Designing a nanobody against an Oscillibacter helix-turn-helix protein

The target is a transposase putative helix-turn-helix domain-containing protein from Oscillibacter, possibly one domain of it: MKEYTTVKLRLHPTADQAVLMEKTFGCCRWLWNRMLADAGEFYAASDLQYIPTPARYKKEAPFLREVDSQPLCCVYQNLRQAFLYFFRNPGAFQCPRFKAKKDRRDAFTVYCRQYCTGPSIRLLKDSIQMPKLGLIPAVVHRRPLRQWKLTSVTVTKSRTGKYFCSIVFGYEAPERETAVPAAERTLGLNCSPA

The starting nanobody, numbered sequentially along its chain, is: QVQLVESGGGLVQAGGSLRLSCAASGITSSIESMGWYRQAPGKERELVAGIVLGSGNTYYADSVKGRFTISRDNAKNTVYLQMNSLKPEDTAVYYCAAKRRSDLFKRYWGQGTQVTVSS

The predicted pose of the binder on its target:
């Protein structure tokens, strides 16, 4: 039975890493807002649920190329899912909303990809390796069990300016009466405004 | 509270052209988009082309791409559908519709105009 657990770590990025993290937060917010605006206009004109992909925006917004593409793909998937929920049951789900910088909801998510050279995200003794960011110093206060497989990481910035990441691990557990924990089902929504 | 008036329908031979127009009146300040739908006998009403009035962004059904052009009058809540290279399968009643920003699920419909394309 597949189960999930989350470990939150304090990050101590270098100055260059922090700059790239801040750029990534801004790119994700910008992209969410542009995709939302364009999707709304497409629906108004066409009656269709359609969101342009991140690649569509890179020509007009070249600064998107300065950050890793995986957080941008995550923005696209989260917005697409939010629209699907809203259109299937608009009484139960709110239409996605624009994100403001003043809301202080700085976050981005990266899913771990398996390449022939290995996983794209690795948790090491005193750091976490992430695409384009490299080795980010981290306070690793507990070690994942050997059977735990890293599936995704969400990087956040607190209101006091501290950086954290939340790491989702998947693993096989003995059969039990309990289902998959509800908290892991909500991680995909961390990139969506509430 | 929004009224839509279509004009320009009629009978035309295959390969010919028609231009439809739709003028919106009444409380028009909140109209987000306008579009053209069509309904052939025995079929459901389908969207043909749409336009967002503010941005000018357009949409076309695959069956009309390259042949039909939707446009707007910059000064008015009026839209046009230029229909070129008409085919017998384009025969339908064409309806203008408008959507408001406040409720994208509701459409304000015109009375429709018949377009007949003979072979």
């Amino acid at each position: 039975m597949k189960e999930y657990t989350t470990v939150k770590l304090r990050l101590h990025p270098t100055a260059d890493q922090a700059v790239l993290m801040e750029k990534t937060f801004g790119c994700c917010r910008w992209l969410w807002n542009r995709m939302l605006a364009d999707a709304g206009e497409f629906y108004a004109a066409s009656d269709l649920q359609y969101i342009p992909t991140p690649a569509r925006y890179k020509k007009e917004a070249p600064f998107l190329r300065e950050v890793d593409s995986q957080p941008l793909c995550c923005v696209y998937q989260n917005l697409r899912q939010a629209f699907l929920y809203f259109f299937r049951n608009p009484g139960a789900f709110q239409c996605p909303r624009f994100k403001a910088k003043k809301d202080r909801r700085d976050a981005f998510t990266v899913y771990c990809r398996q390449y022939c050279t290995g996983p794209s995200i690795r948790l090491l003794k005193d750091s976490i390796q992430m695409p384009k960011l490299g080795l980010i110093p981290a306070v690793v206060h507990r070690r994942p069990l050997r059977q735990w497989k890293l599936t995704s990481v969400t990087v956040t910035k607190s209101r006091t300016g501290k950086y954290f990441c939340s790491i989702v691990f998947g693993y096989e557990a003995p059969e039990r009466e309990t289902a998959v924990p509800a908290a892991e089902r909500t991680l995909g929504l961390n990139c969506s405004p509430a | 509270q929004v009224q839509l008036v279509e004009s320009g329908g009629g009978l035309v031979q295959a390969g010919g052209s028609l231009r439809l127009s739709c003028a919106a009146s009444g409380i028009t300040s909140s109209i987000e988009s306008m579009g053209w739908y069509r309904q052939a006998p025995g079929k459901e009403r389908e969207l043909v082309a749409g336009i967002v009035l503010g941005s000018g962004n357009t949409y076309y059904a695959d069956s009309v791409k390259g042949r039909f052009t939707i446009s707007r009058d910059n000064a008015k809540n009026t839209v046009y559908l230029q229909m070129n290279s008409l085919k017998p399968e384009d025969t339908a009643v064409y309806y203008c519709a408008a959507k408001r920003r406040s409720d994208l699920f509701k459409r304000y419909w015109g009375q429709g105009t018949q377009v007949t394309v003979s072979s």

All structures and outcomes here are computed predictions of the interface, not measurements.

The first mutant changes Y to N at position 59 and L to V at position 104, and is predicted to be harmful. In the parent, the best design so far, CDR2's Y59 lies against target A45, S46 and L48, while CDR3's L104 meets target Y43 and A44. Smaller side chains probably cover less of these patches, but the mutant cannot be placed reliably.

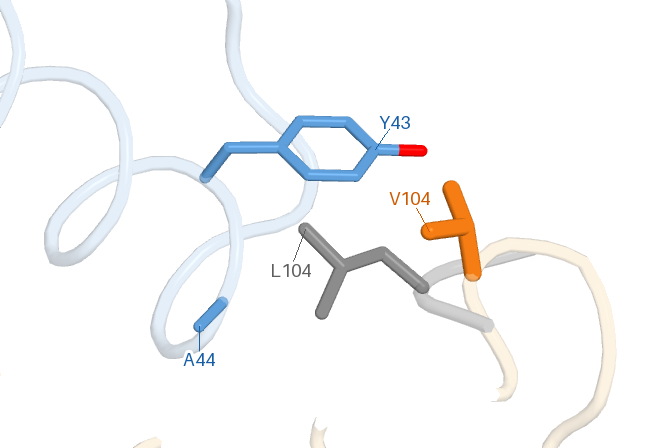
L to V at 104, overlaid on the parent's pose by target Y43 and A44, with the old side chain gray, the new one orange and target residues blue. These views use one predicted model apiece and draw its polar contacts as dashes; the text goes by what most predictions agree on, which may be fewer bonds.

Changing I to F at 51, V to K at 52 and K to I at 99 is predicted to be harmful, with no dependable pose. The parent's I51 only grazes target A45, and V52 rests on E41 and A45. Its K99 hydrogen-bonds to the backbone of target Y43 and A44 and forms a salt bridge with D47, which isoleucine's side chain cannot do.

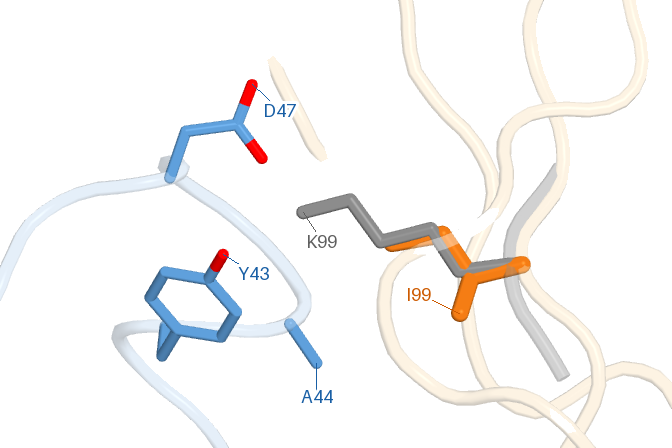
K to I at 99, overlaid on the parent's pose near target Y43, A44 and D47.

L to I at position 104 is predicted to be helpful. Isoleucine keeps target Y43 and A44 and adds G40, while the binder's F105 gains target C95. Branching closer to the backbone may suit the shallow helix surface at glycine and alanine. This mutant becomes the parent.

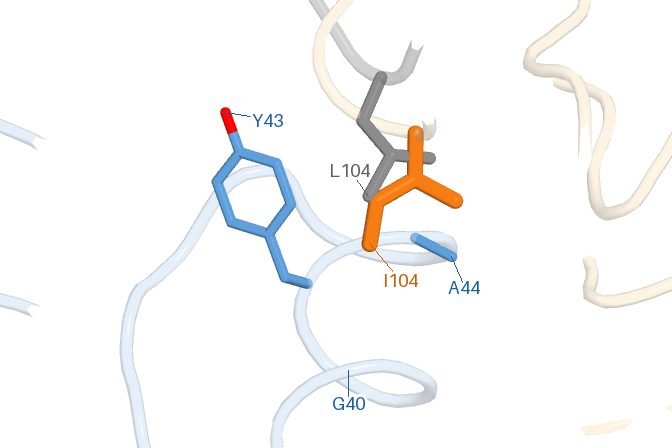
L to I at 104, with target G40, Y43 and A44.

For V to H at 52, I to F at 104 and F to T at 105, the prediction is very harmful, and the pose is unresolved. The parent's F105 sits against target Y43, F86, F87 and C95, a largely aromatic patch that threonine would cover poorly. Rings at 52 and 104 might also crowd the helix.

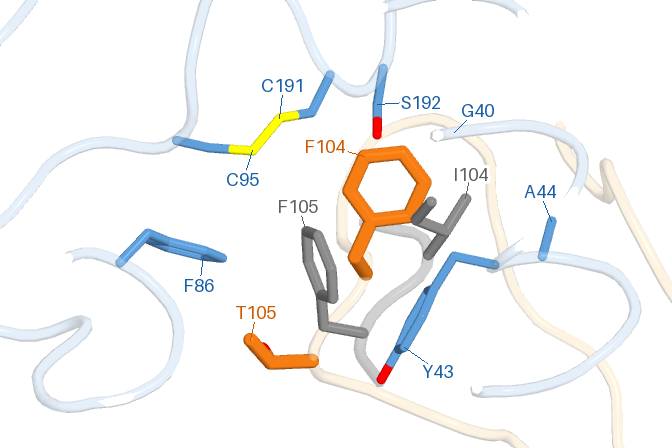
I to F at 104 and F to T at 105, overlaid on the parent's pose near target G40, Y43, A44, F86 and C95.

K to R at position 99 is predicted to be harmful. Arginine keeps the salt bridge to target D47 and the backbone bond to Y43 but loses the bond to A44, and the binder's V52 loses target A45. Charge alone seems insufficient: lysine's compact tip may serve these partners better.

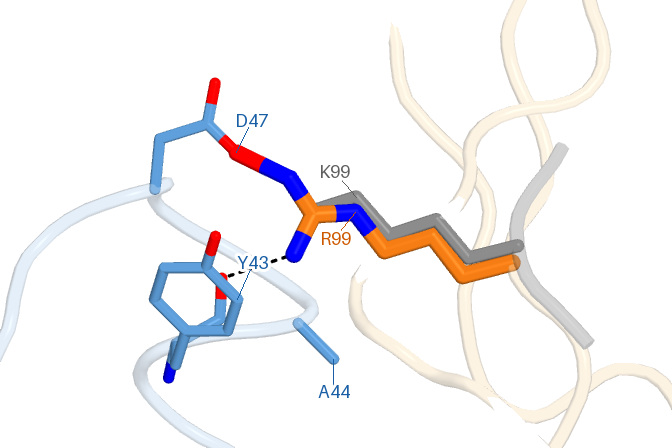
K to R at 99, with target Y43, A44 and D47.

Together, G to N at 54 and R to K at 107 are predicted to be helpful. Neither residue at CDR2 position 54 stays in touch with the target, and CDR3's K107 preserves the salt bridge to target D47. The binder's L47, V52 and I104 lose target D47, A45 and A44, respectively, so the contacts do not explain the gain. Both changes enter the parent.

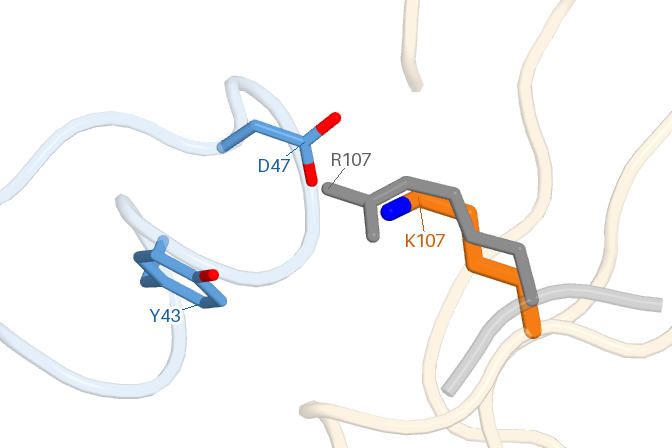
R to K at 107, with target Y43 and D47.

The mutant with I to N at 104 and F to P at 105 is predicted to be very harmful. N104 leaves target G40 and Y43, and P105 only brushes Y43, giving up F86, F87 and C95. New contacts from binder E32 and V52 to target A44 and A45 apparently cannot replace this hydrophobic packing.

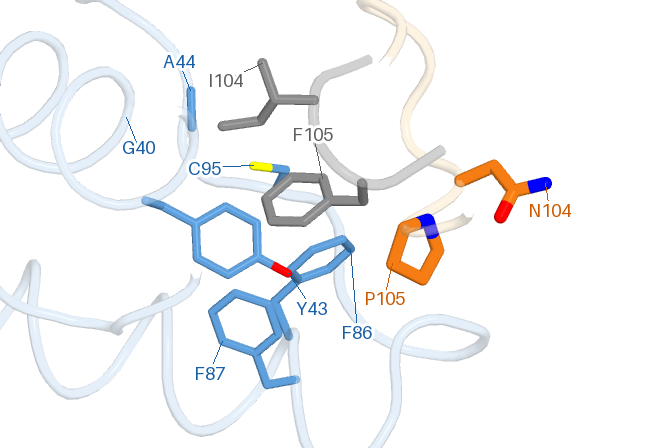
I to N at 104 and F to P at 105, with target G40, Y43, F86, F87 and C95.

Combining S to A at 33, G to F at 50 and K to H at 107 is predicted to be very harmful, leaving the pose uncertain. Alanine lacks the hydroxyl that lets CDR1's S33 bond to the backbone of target A44. Mostly neutral histidine is a poor partner for target D47, and phenylalanine may not fit where G50 skims target A45.

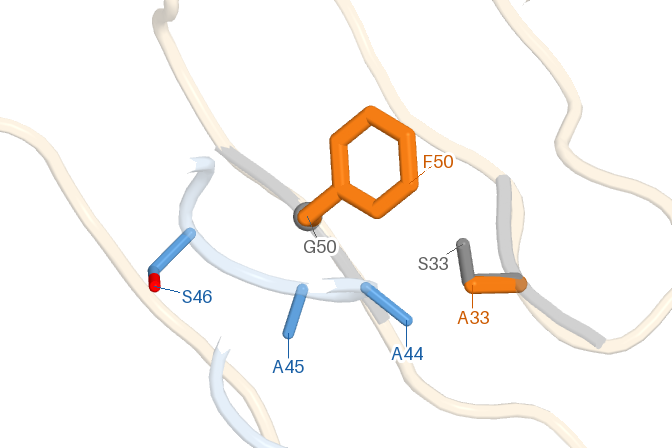
G to F at 50 and S to A at 33, overlaid on the parent's pose near target A44, A45 and S46.

G to S at 50, V to L at 52 and K to I at 99 make a mutant predicted to be very harmful. The binder shifts, with L52 still against target E41 and S50 bonding to the backbone of A44. I99 touches target Y43 and A44 without lysine's hydrogen bonds or salt bridge, and binder S33 and framework Y37 lose their bonds to target A44 and D47. New contacts with target F83 and F98 seem a poor trade for this polar network.

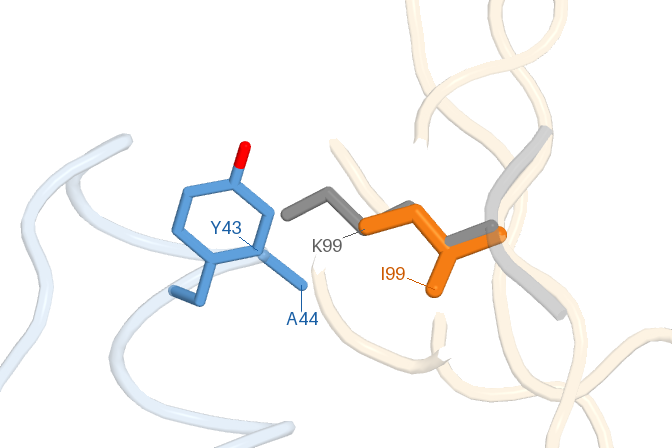
K to I at 99 near target Y43 and A44, with the parent overlaid on the new pose.

With S to V at 33, I to V at 51 and N to R at 57, the predicted effect is very harmful. The parent's S33 and N57 hydrogen-bond to target A44 and E41, and valine cannot replace the serine's bond. Arginine could in principle pair with E41, but no reliable pose emerges to show it.

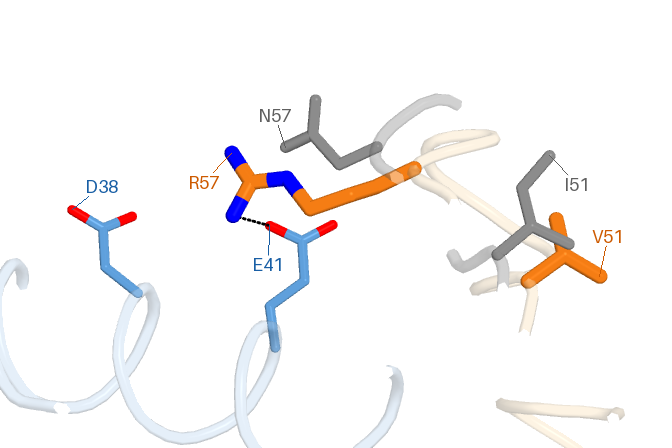
N to R at 57 and I to V at 51, with target D38 and E41.

Y to F at 59 with F to S at 105 is predicted to be very harmful. F59 keeps target A45, S46 and L48 but loses F42, which the parent's tyrosine reaches. S105 retains only a glancing contact with target Y43, and binder I104 loses target G40. Vacating the aromatic patch is the likelier cause, though the changes are not separated.

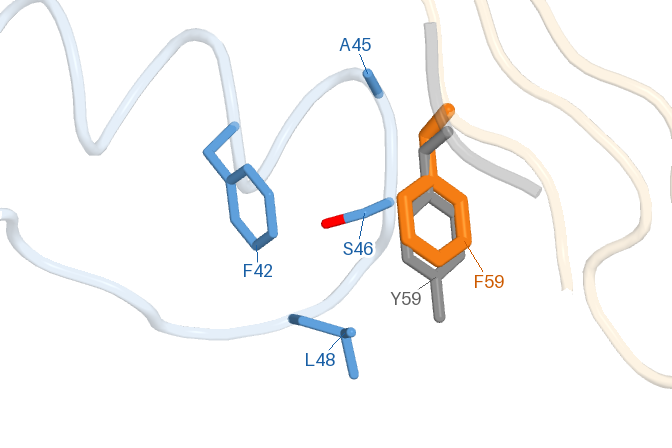
Y to F at 59, with target F42, A45, S46 and L48.

Changing K to G at 99, I to G at 104 and F to G at 105 is predicted to be very harmful, and no trustworthy pose remains. This strips CDR3 of a salt bridge to target D47 and its packing against G40, Y43, F86, F87 and C95. The glycines may also loosen the loop.

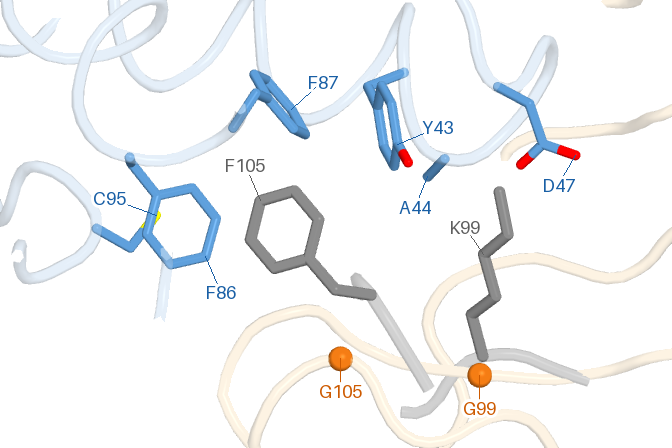
K to G at 99 and F to G at 105, overlaid on the parent's pose near target Y43, A44, D47, F86, F87 and C95.

On its own, G to M at position 50 is predicted to be very harmful. The parent's glycine hardly touches target A45, yet the mutant has no reliable placement. There is probably little room for a side chain here, which also fits the mutants carrying F and S.

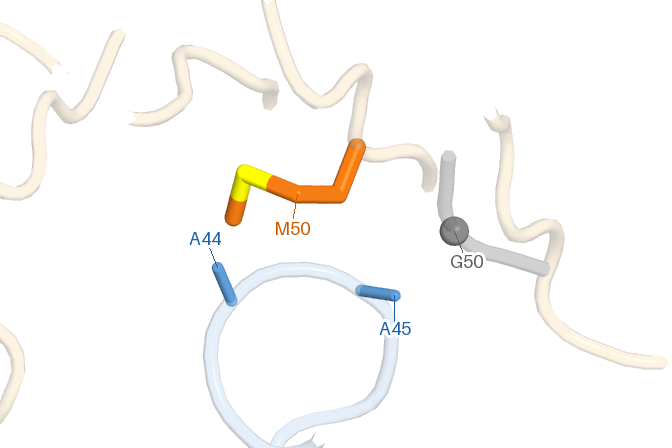
G to M at 50, with target A44 and A45.

The prediction for N to L at 57, D to N at 103 and F to Y at 105 is helpful. L57 trades a hydrogen bond for packing against target E41, and binder V52 regains target A45. Y105 keeps target Y43, F86, F87 and C95, while CDR3 position 103 has no lasting contact before or after. Added nonpolar contact may help, but no single change can be credited. All three join the parent.

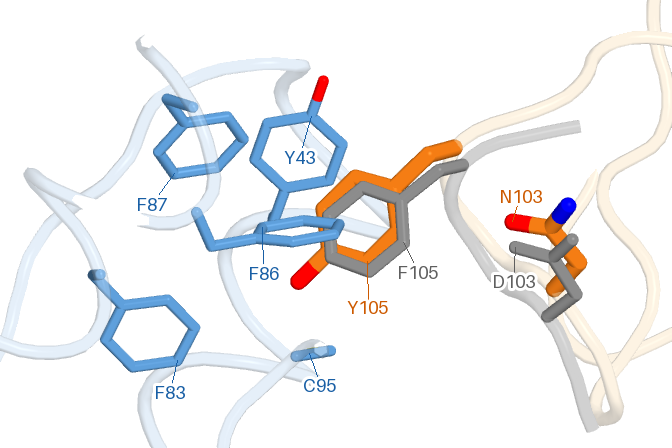
F to Y at 105 and D to N at 103, with target Y43, F83, F86, F87 and C95.

Y to F at 59, Y to N at 105 and K to N at 107 are together predicted to be very harmful. The pose is uncertain, but the changes remove a hydroxyl from the ring beside target F42, the ring against F86 and F87, and a charge paired with D47. Any of these could contribute.

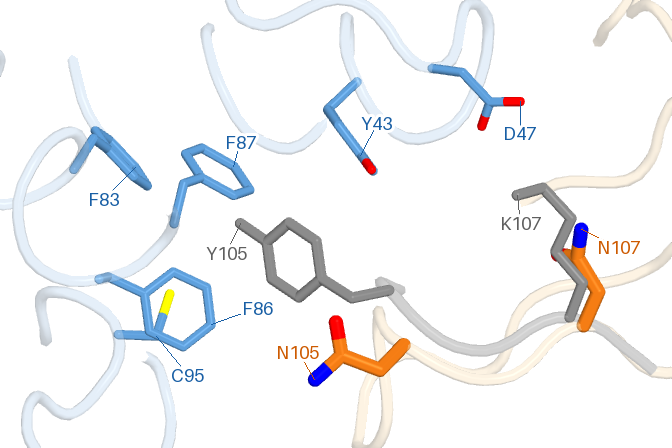
Y to N at 105 and K to N at 107, overlaid on the parent's pose near target Y43, D47, F86 and F87.

Pairing L to R at 57 with Y to L at 59 is predicted to be very harmful, with no convincing pose. Arginine replaces the leucine resting on target E41, and L59 probably cannot span target F42, A45, S46 and L48 as tyrosine does.

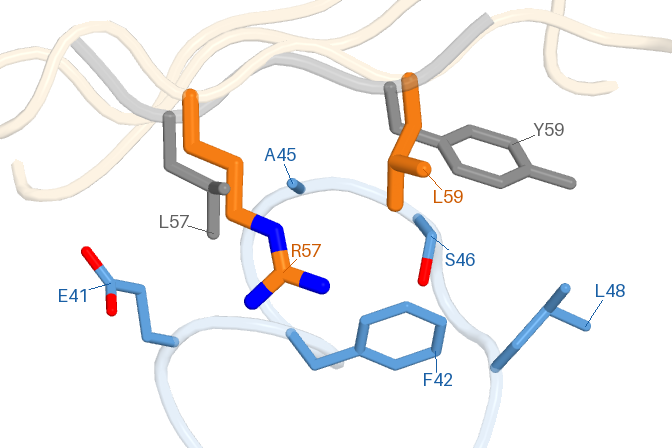
Y to L at 59 and L to R at 57, with target E41, F42, A45, S46 and L48.

The best design carries N54, L57, N103, I104, Y105 and K107. It is predicted to be far better than the start, with moderate confidence in its interface.

Its sequence is: QVQLVESGGGLVQAGGSLRLSCAASGITSSIESMGWYRQAPGKERELVAGIVLNSGLTYYADSVKGRFTISRDNAKNTVYLQMNSLKPEDTAVYYCAAKRRSNIYKKYWGQGTQVTVSS

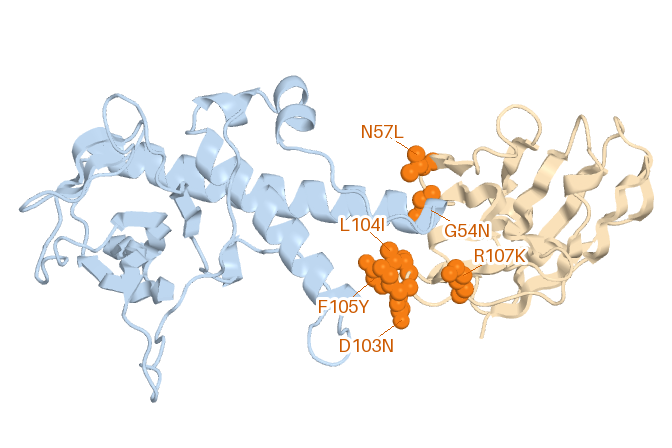
The final complex, with the target pale blue, the binder pale orange and side chains that differ from the start as orange spheres.

The predictions favor a binder that grips the target's G40 to S46 helix, the following D47 and the aromatic patch around F86 and F87. On the nonpolar side, they favor isoleucine at binder position 104 against target G40 and Y43, an aromatic ring at 105 against Y43, F86, F87 and C95, and tyrosine at 59 across F42, A45, S46 and L48. Binder V52 and L57 rest against target E41, which S55 hydrogen-bonds.

On the polar side, they favor lysine at 99, bonding to the target's backbone at Y43 and A44 and pairing with D47. A positive residue at 107 and binder Y37 also engage D47, while binder S33 bonds to A44.

The predictions argue against arginine at 99 and against replacing glycine at 50, especially with something bulky. Losing the ring at 105, Y59, S33 or either charge facing target D47, or placing arginine at 57, also looks unfavorable, although that evidence comes only from combined changes.